Nanobody design against a DUF2489 domain-containing protein from Undibacterium

Here is the target, the Undibacterium DUF2489 protein or possibly one domain of it: MNHEDYVQSVHGQIVKTAMAMQSGEMSYLLGARKLDALRHEASVKNDDEDFMVFVAIASDTDDFPLGTVREYWDKDALAKLQPEIDAAETWAREHSEHICAKLIRRFS

And here is the starting binder, a nanobody of 113 residues: DVQLVESGGGLVQPGGSLRLSCAASESNFSSIIWAWYRQGPGEQRELVAVITSAGKQYYADSVKGRFTISRDNAKNMVYLLMSNLRPEDTAVYYCNRLGRDPWGQGTQVTVSS

Folding the sequences together gives this model.
């Protein structure tokens, strides 16, 4: 796979991720982490304004156990932390949902 | 309703400094990710700086090293300290919640000899 093909595949992953966030299939917290990571692989400028909200969300929530890593956490610790994670999810959606549509238009 | 009032703009010579202020009427100010944007003559509005609720800072490459964003959660204020100003920094500057309505009137910064 050459570089151009790889970058196009990353653009497809950006769109797929943004759509999954909009549909509720993927959380805004996990989506922000994924979009932050994908911008490095998409030849997107470090200061790209469409990605900055996801960089900020990922940075402020990077210590929450999300996805499969939760399987390694103590259940009582997760239950105690879950209300903060739920509040952060709402907070993340409010800050970034308007950008998901922009990403879909830009990289489709 | 959110009201955003930007101030501190003005005319300054190249190499000069200004501090912009943003008063935000927002009950959850401390949890909001705040940003500064600017719009130059004939240009689209562009992101300049971001400060997260945890206080982490991010900057557009064109201003990195010259501008500093800060916040005062007790006063519901966001600031932009601009140093080593250049003519291309001439713009109306806006604070905002990362591109969400509403927007304030902005404050004009003009860098000219």
């Amino acid at each position: 796979m050459n570089h151009e093909d790889y970058v196009q595949s990353v653009h497809g992953q950006i769109v797929k991720t943004a759509m999954a966030m909009q549909s509720g299939e993927m959380s805004y917290l996990l989506g922000a982490r994924k979009l932050d990571a994908l911008r490095h692989e998409a030849s997107v400028k470090n200061d790209d304004e469409d990605f900055m909200v996801f960089v900020a969300i990922a940075s402020d929530t990077d210590d929450f156990p999300l996805g499969t890593v939760r399987e390694y956490w103590d259940k009582d610790a997760l239950a105690k932390l879950q209300p903060e994670i739920d509040a952060a999810e709402t907070w993340a959606r409010e800050h970034s949902e308007h950008i998901c549509a922009k990403l879909i238009r830009r990289f489709s | 309703d959110v009201q955003l009032v930007e101030s501190g703009g003005g005319l300054v010579q190249p190499g000069g400094s200004l501090r912009l202020s943003c008063a935000a009427s927002e009950s959850n100010f401390s949890s909001i990710i705040w940003a500064w944007y600017r719009q130059g003559p004939g240009e689209q509005r562009e992101l300049v700086a971001v400060i997260t609720s945890a206080g982490k800072q991010y900057y557009a490459d064109s201003v990195k090293g010259r501008f500093t964003i800060s916040r005062d959660n007790a006063k519901n204020m966001v600031y932009l300290l601009m140093s080593n100003l250049r003519p291309e920094d001439t713009a109306v500057y806006y604070c905002n919640r990362l591109g969400r309505d509403p927007w304030g009137q902005g404050t004009q910064v003009t860098v000219s000899s």

The site is mostly helical. One stretch of the target presents Glu49, Met52, Val53, Val55, Ala56, Ser59 and Asp60, another presents Trp91, Glu94, His95 and His98, and adjoining loops carry Asp47, Asp62 and Asp63. Numbering runs sequentially along each chain, without an antibody scheme.

At the start, the binder's CDR1 meets target Trp91 and His95, its CDR2 lies along the helix from Met52 to Asp60, and its CDR3 reaches Val53 and His98. The binder's framework adds Leu47, against target Glu49 and Met52, and Asp61, near target Asp47.

Every complex we look at is a computed model, and every binding outcome is a prediction drawn from those models. Each variant changes the incumbent, the best design so far, and is compared with it.

1. We begin with T52K in CDR2, which is predicted to be strongly deleterious. The binder's Thr52 rests against target Ala56 and Asp60 and hydrogen bonds to the aspartate. Lysine might seem a natural partner for that acid, but the model cannot place this variant reliably. Perhaps the long side chain has no room where threonine fits. We keep the starting design.

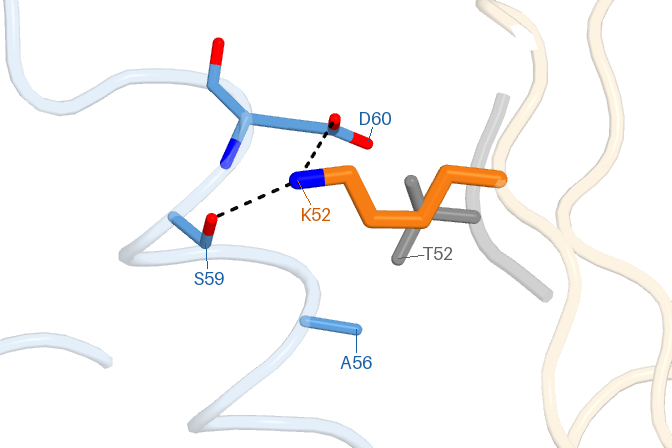
T52K beside target Ala56, Ser59 and Asp60, with the old side chain in gray, the new one in orange and the target's residues in blue. The close-ups each come from a single predicted structure, whose polar contacts are dashed; a bond that most other predictions lack is treated as absent in the text.

2. K56N, further along CDR2, is predicted to be neutral. The binder's Lys56 hydrogen bonds to the side chain and backbone of target Ser59. Asparagine gives up the backbone bond but adds one to target Asp60, apparently an even trade. Lysine stays.

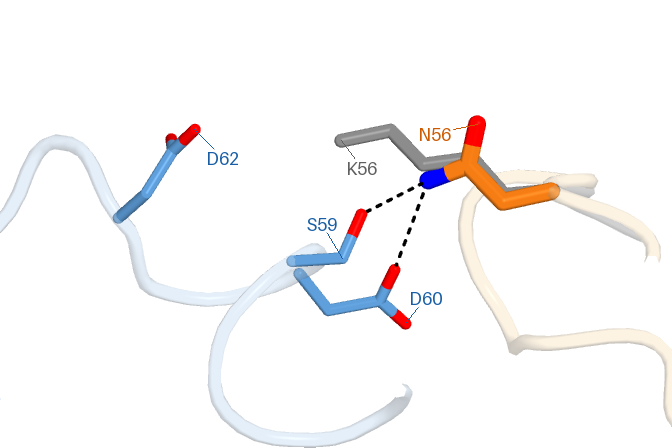
K56N with target Ser59, Asp60 and Asp62.

3. In CDR1, I33V is expected to hurt a great deal. The binder's Ile33 nestles among target Ala56, Trp91 and His95, bridging both stretches of the site, and makes a backbone hydrogen bond with His95. With valine, no dependable complex emerges. Only a methyl group is removed, so the full reach of isoleucine may be needed here. The incumbent stands.

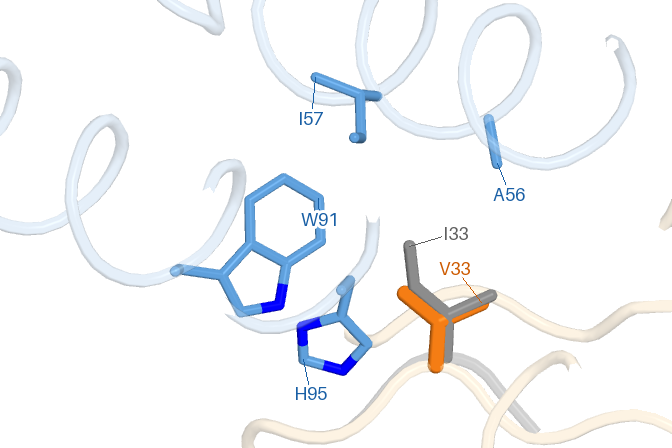
I33V among target Ala56, Ile57, Trp91 and His95.

4. Back in CDR2, S53P is predicted to boost binding greatly. The binder's Ser53 hydrogen bonds to target Asp60 through both backbone and side chain. Proline gives up those bonds and lays its ring against target Trp91, while binder Tyr58 gains contact with target Ala56. Proline pairs well with aromatic rings and restricts the backbone, and either property could outweigh the lost bonds. This variant becomes the incumbent.

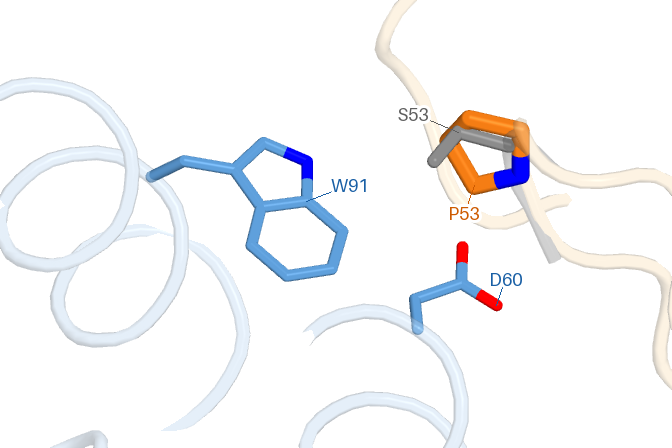
S53P with target Asp60 and Trp91.

5. Y58F, also in CDR2, is expected to help. The binder's Tyr58 covers target Met52, Val55 and Ala56 and hydrogen bonds to Ser59. Phenylalanine keeps the nonpolar contacts and drops the bond. The contacts alone do not explain the gain, though a ring without a hydroxyl may be easier to bury on this greasy patch. We carry Phe58 forward with Pro53.

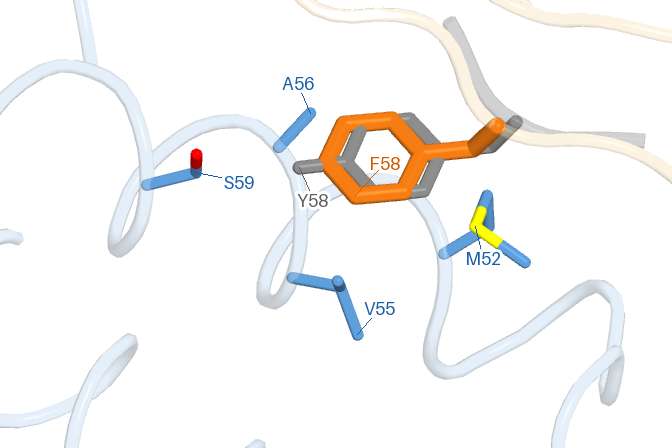
Y58F against target Met52, Val55, Ala56 and Ser59.

6. Together, T52Q, F58R and R100H are predicted to diminish binding sharply. The binder's Gln52 keeps threonine's contacts, and His100 in CDR3 adds hydrogen bonds to target His98 and the Glu94 backbone. But Arg58 brings a charge to the nonpolar patch and loses target Ala56, while binder Ala54 and Lys56 lose backbone-mediated bonds to target Asp60 and Ser59, respectively. CDR2 seems to be seated less well, though we cannot blame any one change. None is kept.

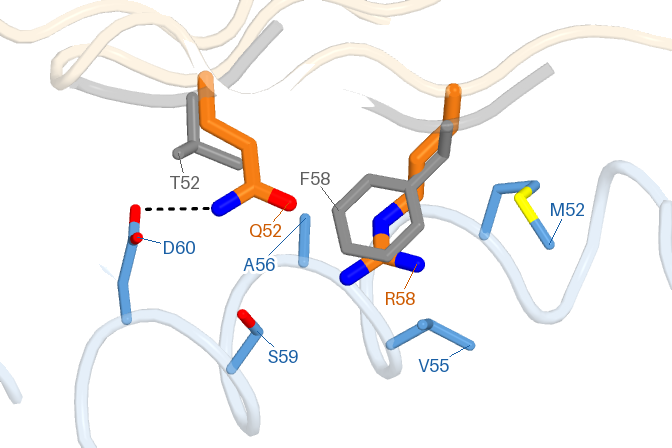
F58R and T52Q with target Met52, Val55, Ala56, Ser59 and Asp60.

7. For K56R, the prediction is neutral. The binder's arginine reproduces lysine's hydrogen bonds to target Ser59, with less close packing there. One long, positive donor apparently substitutes for another, and the incumbent keeps its lysine.

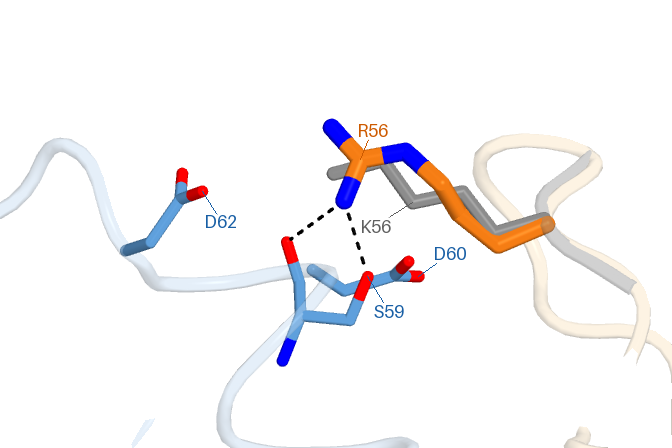
K56R near target Ser59, Asp60 and Asp62.

8. G99A in CDR3 is expected neither to help nor to hurt. The binder's Gly99 has no consistent contact with the target, and alanine only grazes target His98. The added methyl probably has little to do, and we retain glycine.

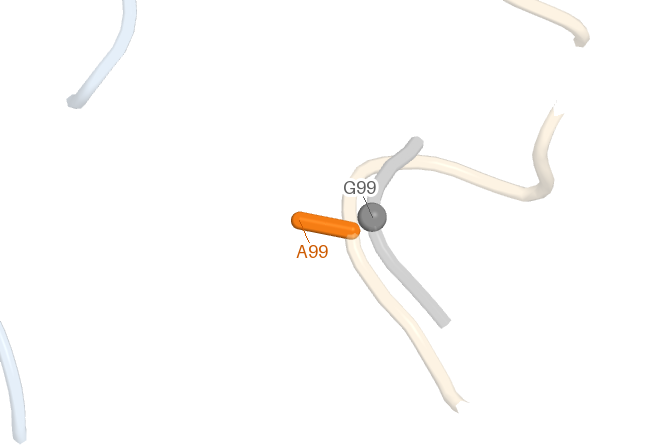
G99A, with no target residue close enough to be drawn.

9. Next come I32L, P53E and K56L, jointly predicted to be highly deleterious. In the incumbent, binder Ile32 just brushes target His95, Pro53 lies against target Trp91, and Lys56 bonds to target Ser59. The variant has no trustworthy placement, so we can only reason from chemistry: glutamate brings negative charge near target Asp60, and a leucine side chain at 56 cannot hydrogen bond. The set is discarded.

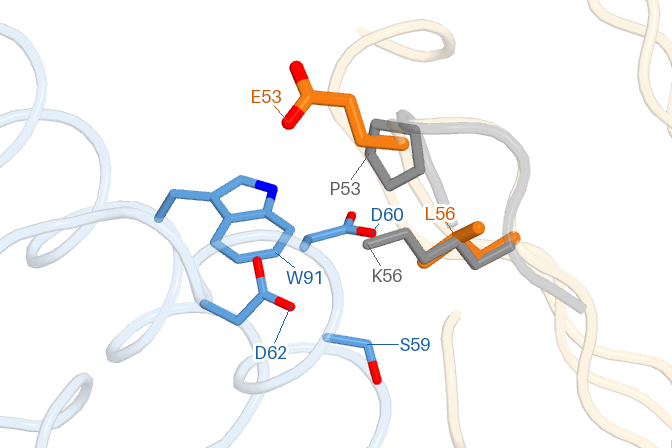
K56L and P53E with target Ser59, Asp60, Asp62 and Trp91.

10. The CDR2 combination V50G, P53L and Y59R is expected to hurt badly. Glycine removes binder Val50's contact with target Met52, and Arg59 loses tyrosine's faint touch on target Asp47. Leu53 still meets target Trp91 and makes a backbone bond to Asp60. Elsewhere, binder Ser31 loses its backbone bond to Trp91, and Phe58 parts from target Val55. Thinner nonpolar packing is a plausible cause, but the changes cannot be separated. The incumbent remains.

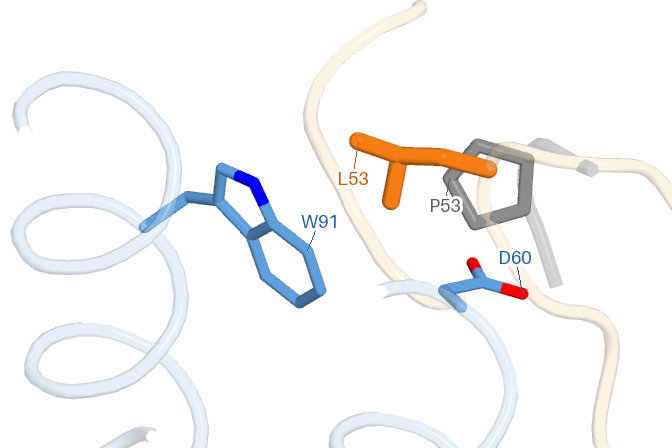
P53L beside target Asp60 and Trp91.

11. T52V on its own is predicted to diminish binding severely. Valine is nearly threonine's shape and still touches target Ala56 and Asp60, but it has no hydroxyl. The hydrogen bond to Asp60 disappears, as does binder Lys56's bond to the target Ser59 backbone. Read alongside the lysine variant, this suggests that the position needs both compact size and a hydrogen-bond donor. Thr52 stays.

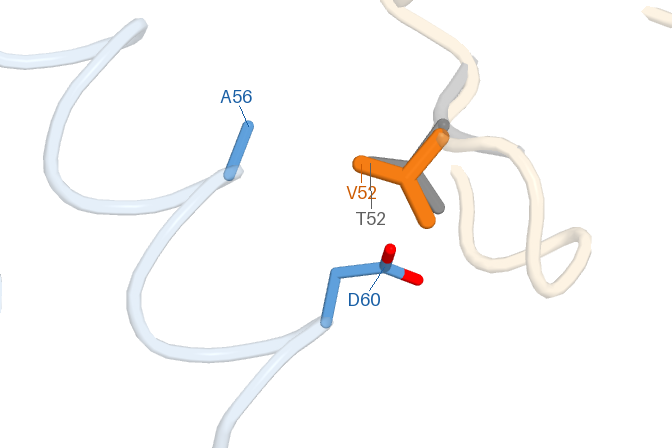
T52V against target Ala56 and Asp60.

12. With S31A, I33S and T52F, the predicted effect is very deleterious. In the incumbent, binder Ser31 makes a backbone bond to target Trp91, Ile33 bridges the site, and Thr52 bonds to target Asp60. The variant yields no credible complex. Shrinking 33 and putting a bulky nonpolar ring at 52 both echo earlier losses, though their shares are unknown. We adopt none of these.

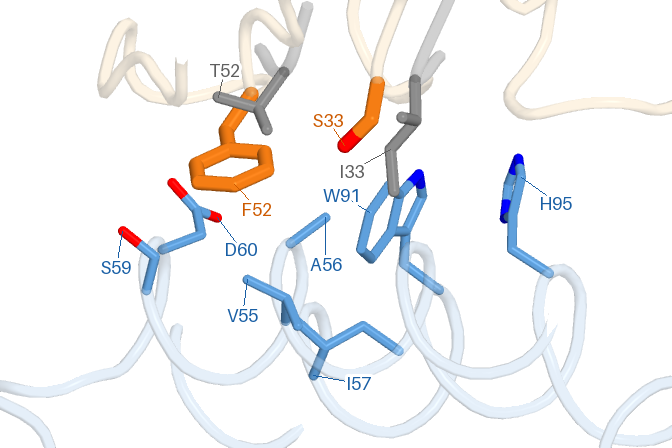
I33S and T52F among target Val55, Ala56, Ile57, Ser59, Asp60, Trp91 and His95.

13. A54K, K56R and D101G together are predicted to be beneficial. The binder's Lys54 keeps alanine's backbone bond to target Asp60, adds packing and a bond to that residue's backbone, and forms a salt bridge with target Asp63. Arg56 holds target Ser59 and now pairs with Asp62. Position 101 in CDR3 makes no steady contact either way, but binder Arg100 gains target His95, and Phe58 gains target Ser59. A more positive binder plausibly suits this acidic surface. Still, K56R alone was predicted to be neutral, and the other changes are not tested singly, so the credit goes to the set. It becomes the incumbent.

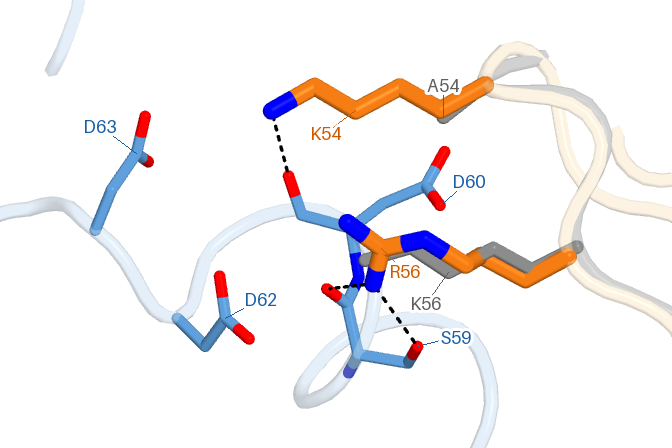
K56R and A54K with target Ser59, Asp60, Asp62 and Asp63.

14. V50L leaves predicted binding essentially unchanged. Leucine keeps valine's contact with target Met52 and extends to Ala56, which binder Ile33 then no longer touches. Binder Leu98 also makes a backbone bond to target His98. The packing seems mainly to be redistributed, and we stay with Val50.

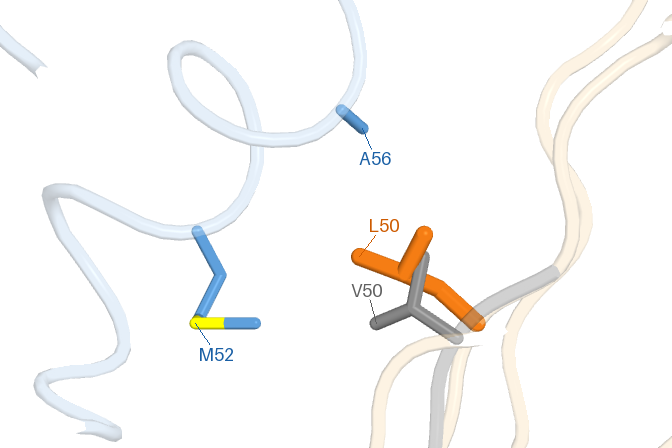
V50L beside target Met52 and Ala56.

15. In CDR3, L98F is predicted to be neutral. The binder's Leu98 sits against target Val53. Phenylalanine reaches target Met52 as well, but binder Val50 loses its own contact with that methionine. One nonpolar group appears to replace another, so leucine is retained.

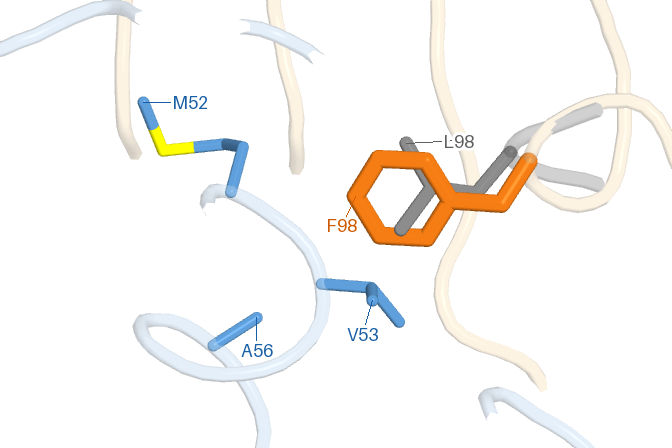
L98F with target Met52, Val53 and Ala56.

16. Combining S31G, R56N and L98F is expected to make little difference. The binder's Gly31 preserves the backbone bond to target Trp91, and Phe98 again takes target Met52 from Val50. Asn56 bonds to target Ser59 and Asp60, giving up arginine's bond to the Ser59 backbone and its salt bridge with Asp62. That bridge therefore looks dispensable, at least in this combination. The incumbent holds.

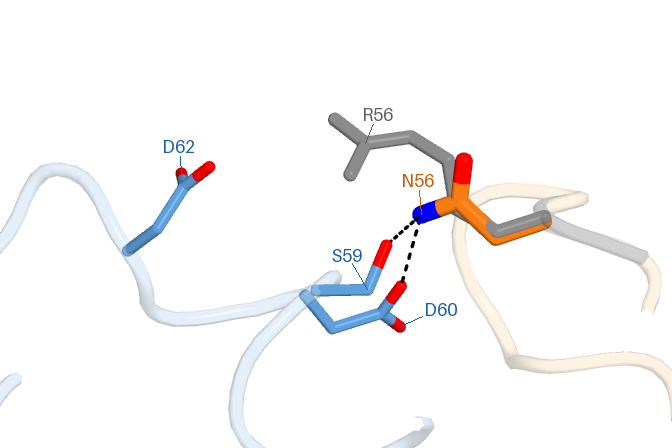
R56N near target Ser59, Asp60 and Asp62.

17. Y59F in CDR2 comes out neutral in the prediction. Either ring on the binder only skims target Asp47, so the hydroxyl probably contributes little at the interface. Tyr59 stays.

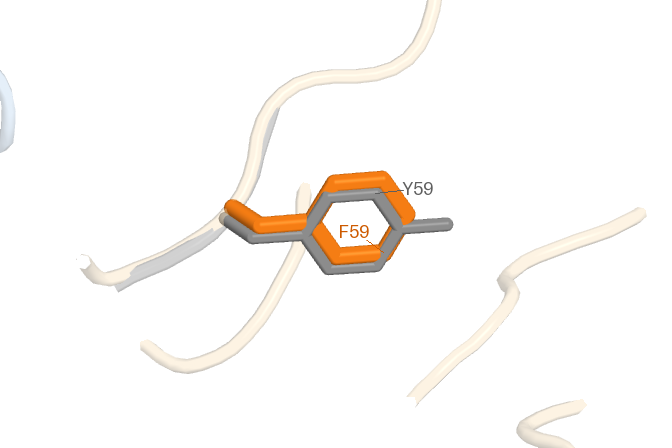
Y59F, with no target residue near enough to be shown.

18. T52I, P53V and K54Q are together predicted to diminish binding greatly. The binder's Ile52 touches target Ala56, Ser59 and Asp60 but lacks threonine's hydrogen bond. Val53 on the binder keeps target Trp91 and adds contact with Asp60, while Gln54 loses the salt bridge to Asp63. Binder Arg56 loosens its hold on target Ser59, and Val50 leaves target Met52. New CDR3 contacts with target Met52 and His98 evidently do not compensate. The missing hydroxyl recalls T52V, although the other changes may contribute. The incumbent is unchanged.

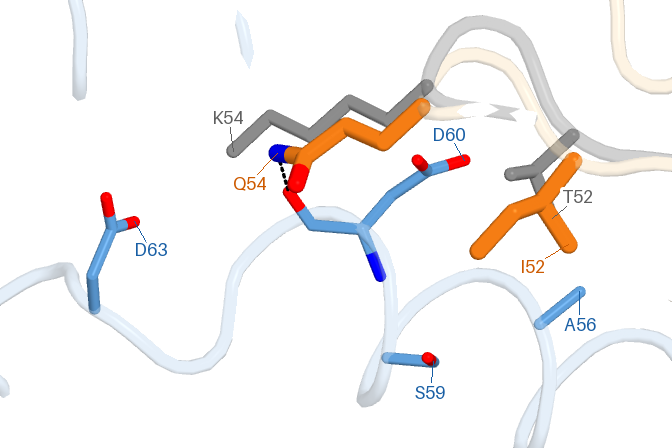
T52I and K54Q with target Ala56, Ser59, Asp60 and Asp63.

The best design overall is thus variant 13, which carries S53P, A54K, K56R, Y58F and D101G. It is predicted to bind far better than the start, and its interface is modeled with confidence.

Here is its sequence: DVQLVESGGGLVQPGGSLRLSCAASESNFSSIIWAWYRQGPGEQRELVAVITPKGRQFYADSVKGRFTISRDNAKNMVYLLMSNLRPEDTAVYYCNRLGRGPWGQGTQVTVSS

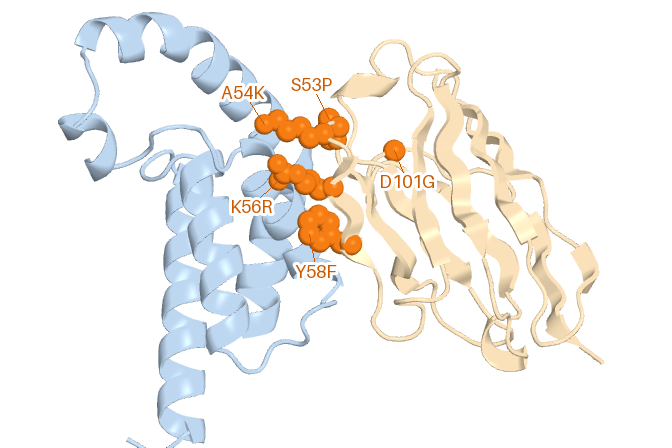
The whole final complex, with the target in pale blue, the binder in pale orange and the side chains that differ from the start as orange spheres.

So what does this target want? The predictions favor a binder with isoleucine at 33, bridging target Ala56, Trp91 and His95, and threonine at 52, offering a compact hydroxyl to target Asp60. They favor proline at 53 against target Trp91, and phenylalanine at 58 over target Met52, Val55 and Ala56.

Around that core, they favor Lys54, Arg56 and Gly101 as a set, with the positive side chains facing the target's acidic loop. Binder position 56 accepts lysine, arginine or asparagine, all able to hydrogen bond to target Ser59. Positions 50 and 98 tolerate somewhat larger nonpolar side chains, and conservative changes at 59 and 99 matter little.

The predictions argue against shortening Ile33, and against replacing Thr52 with anything long or purely nonpolar. With less certainty, because these come only in combinations, they also discourage an acid at 53, a charge at 58 and glycine at 50.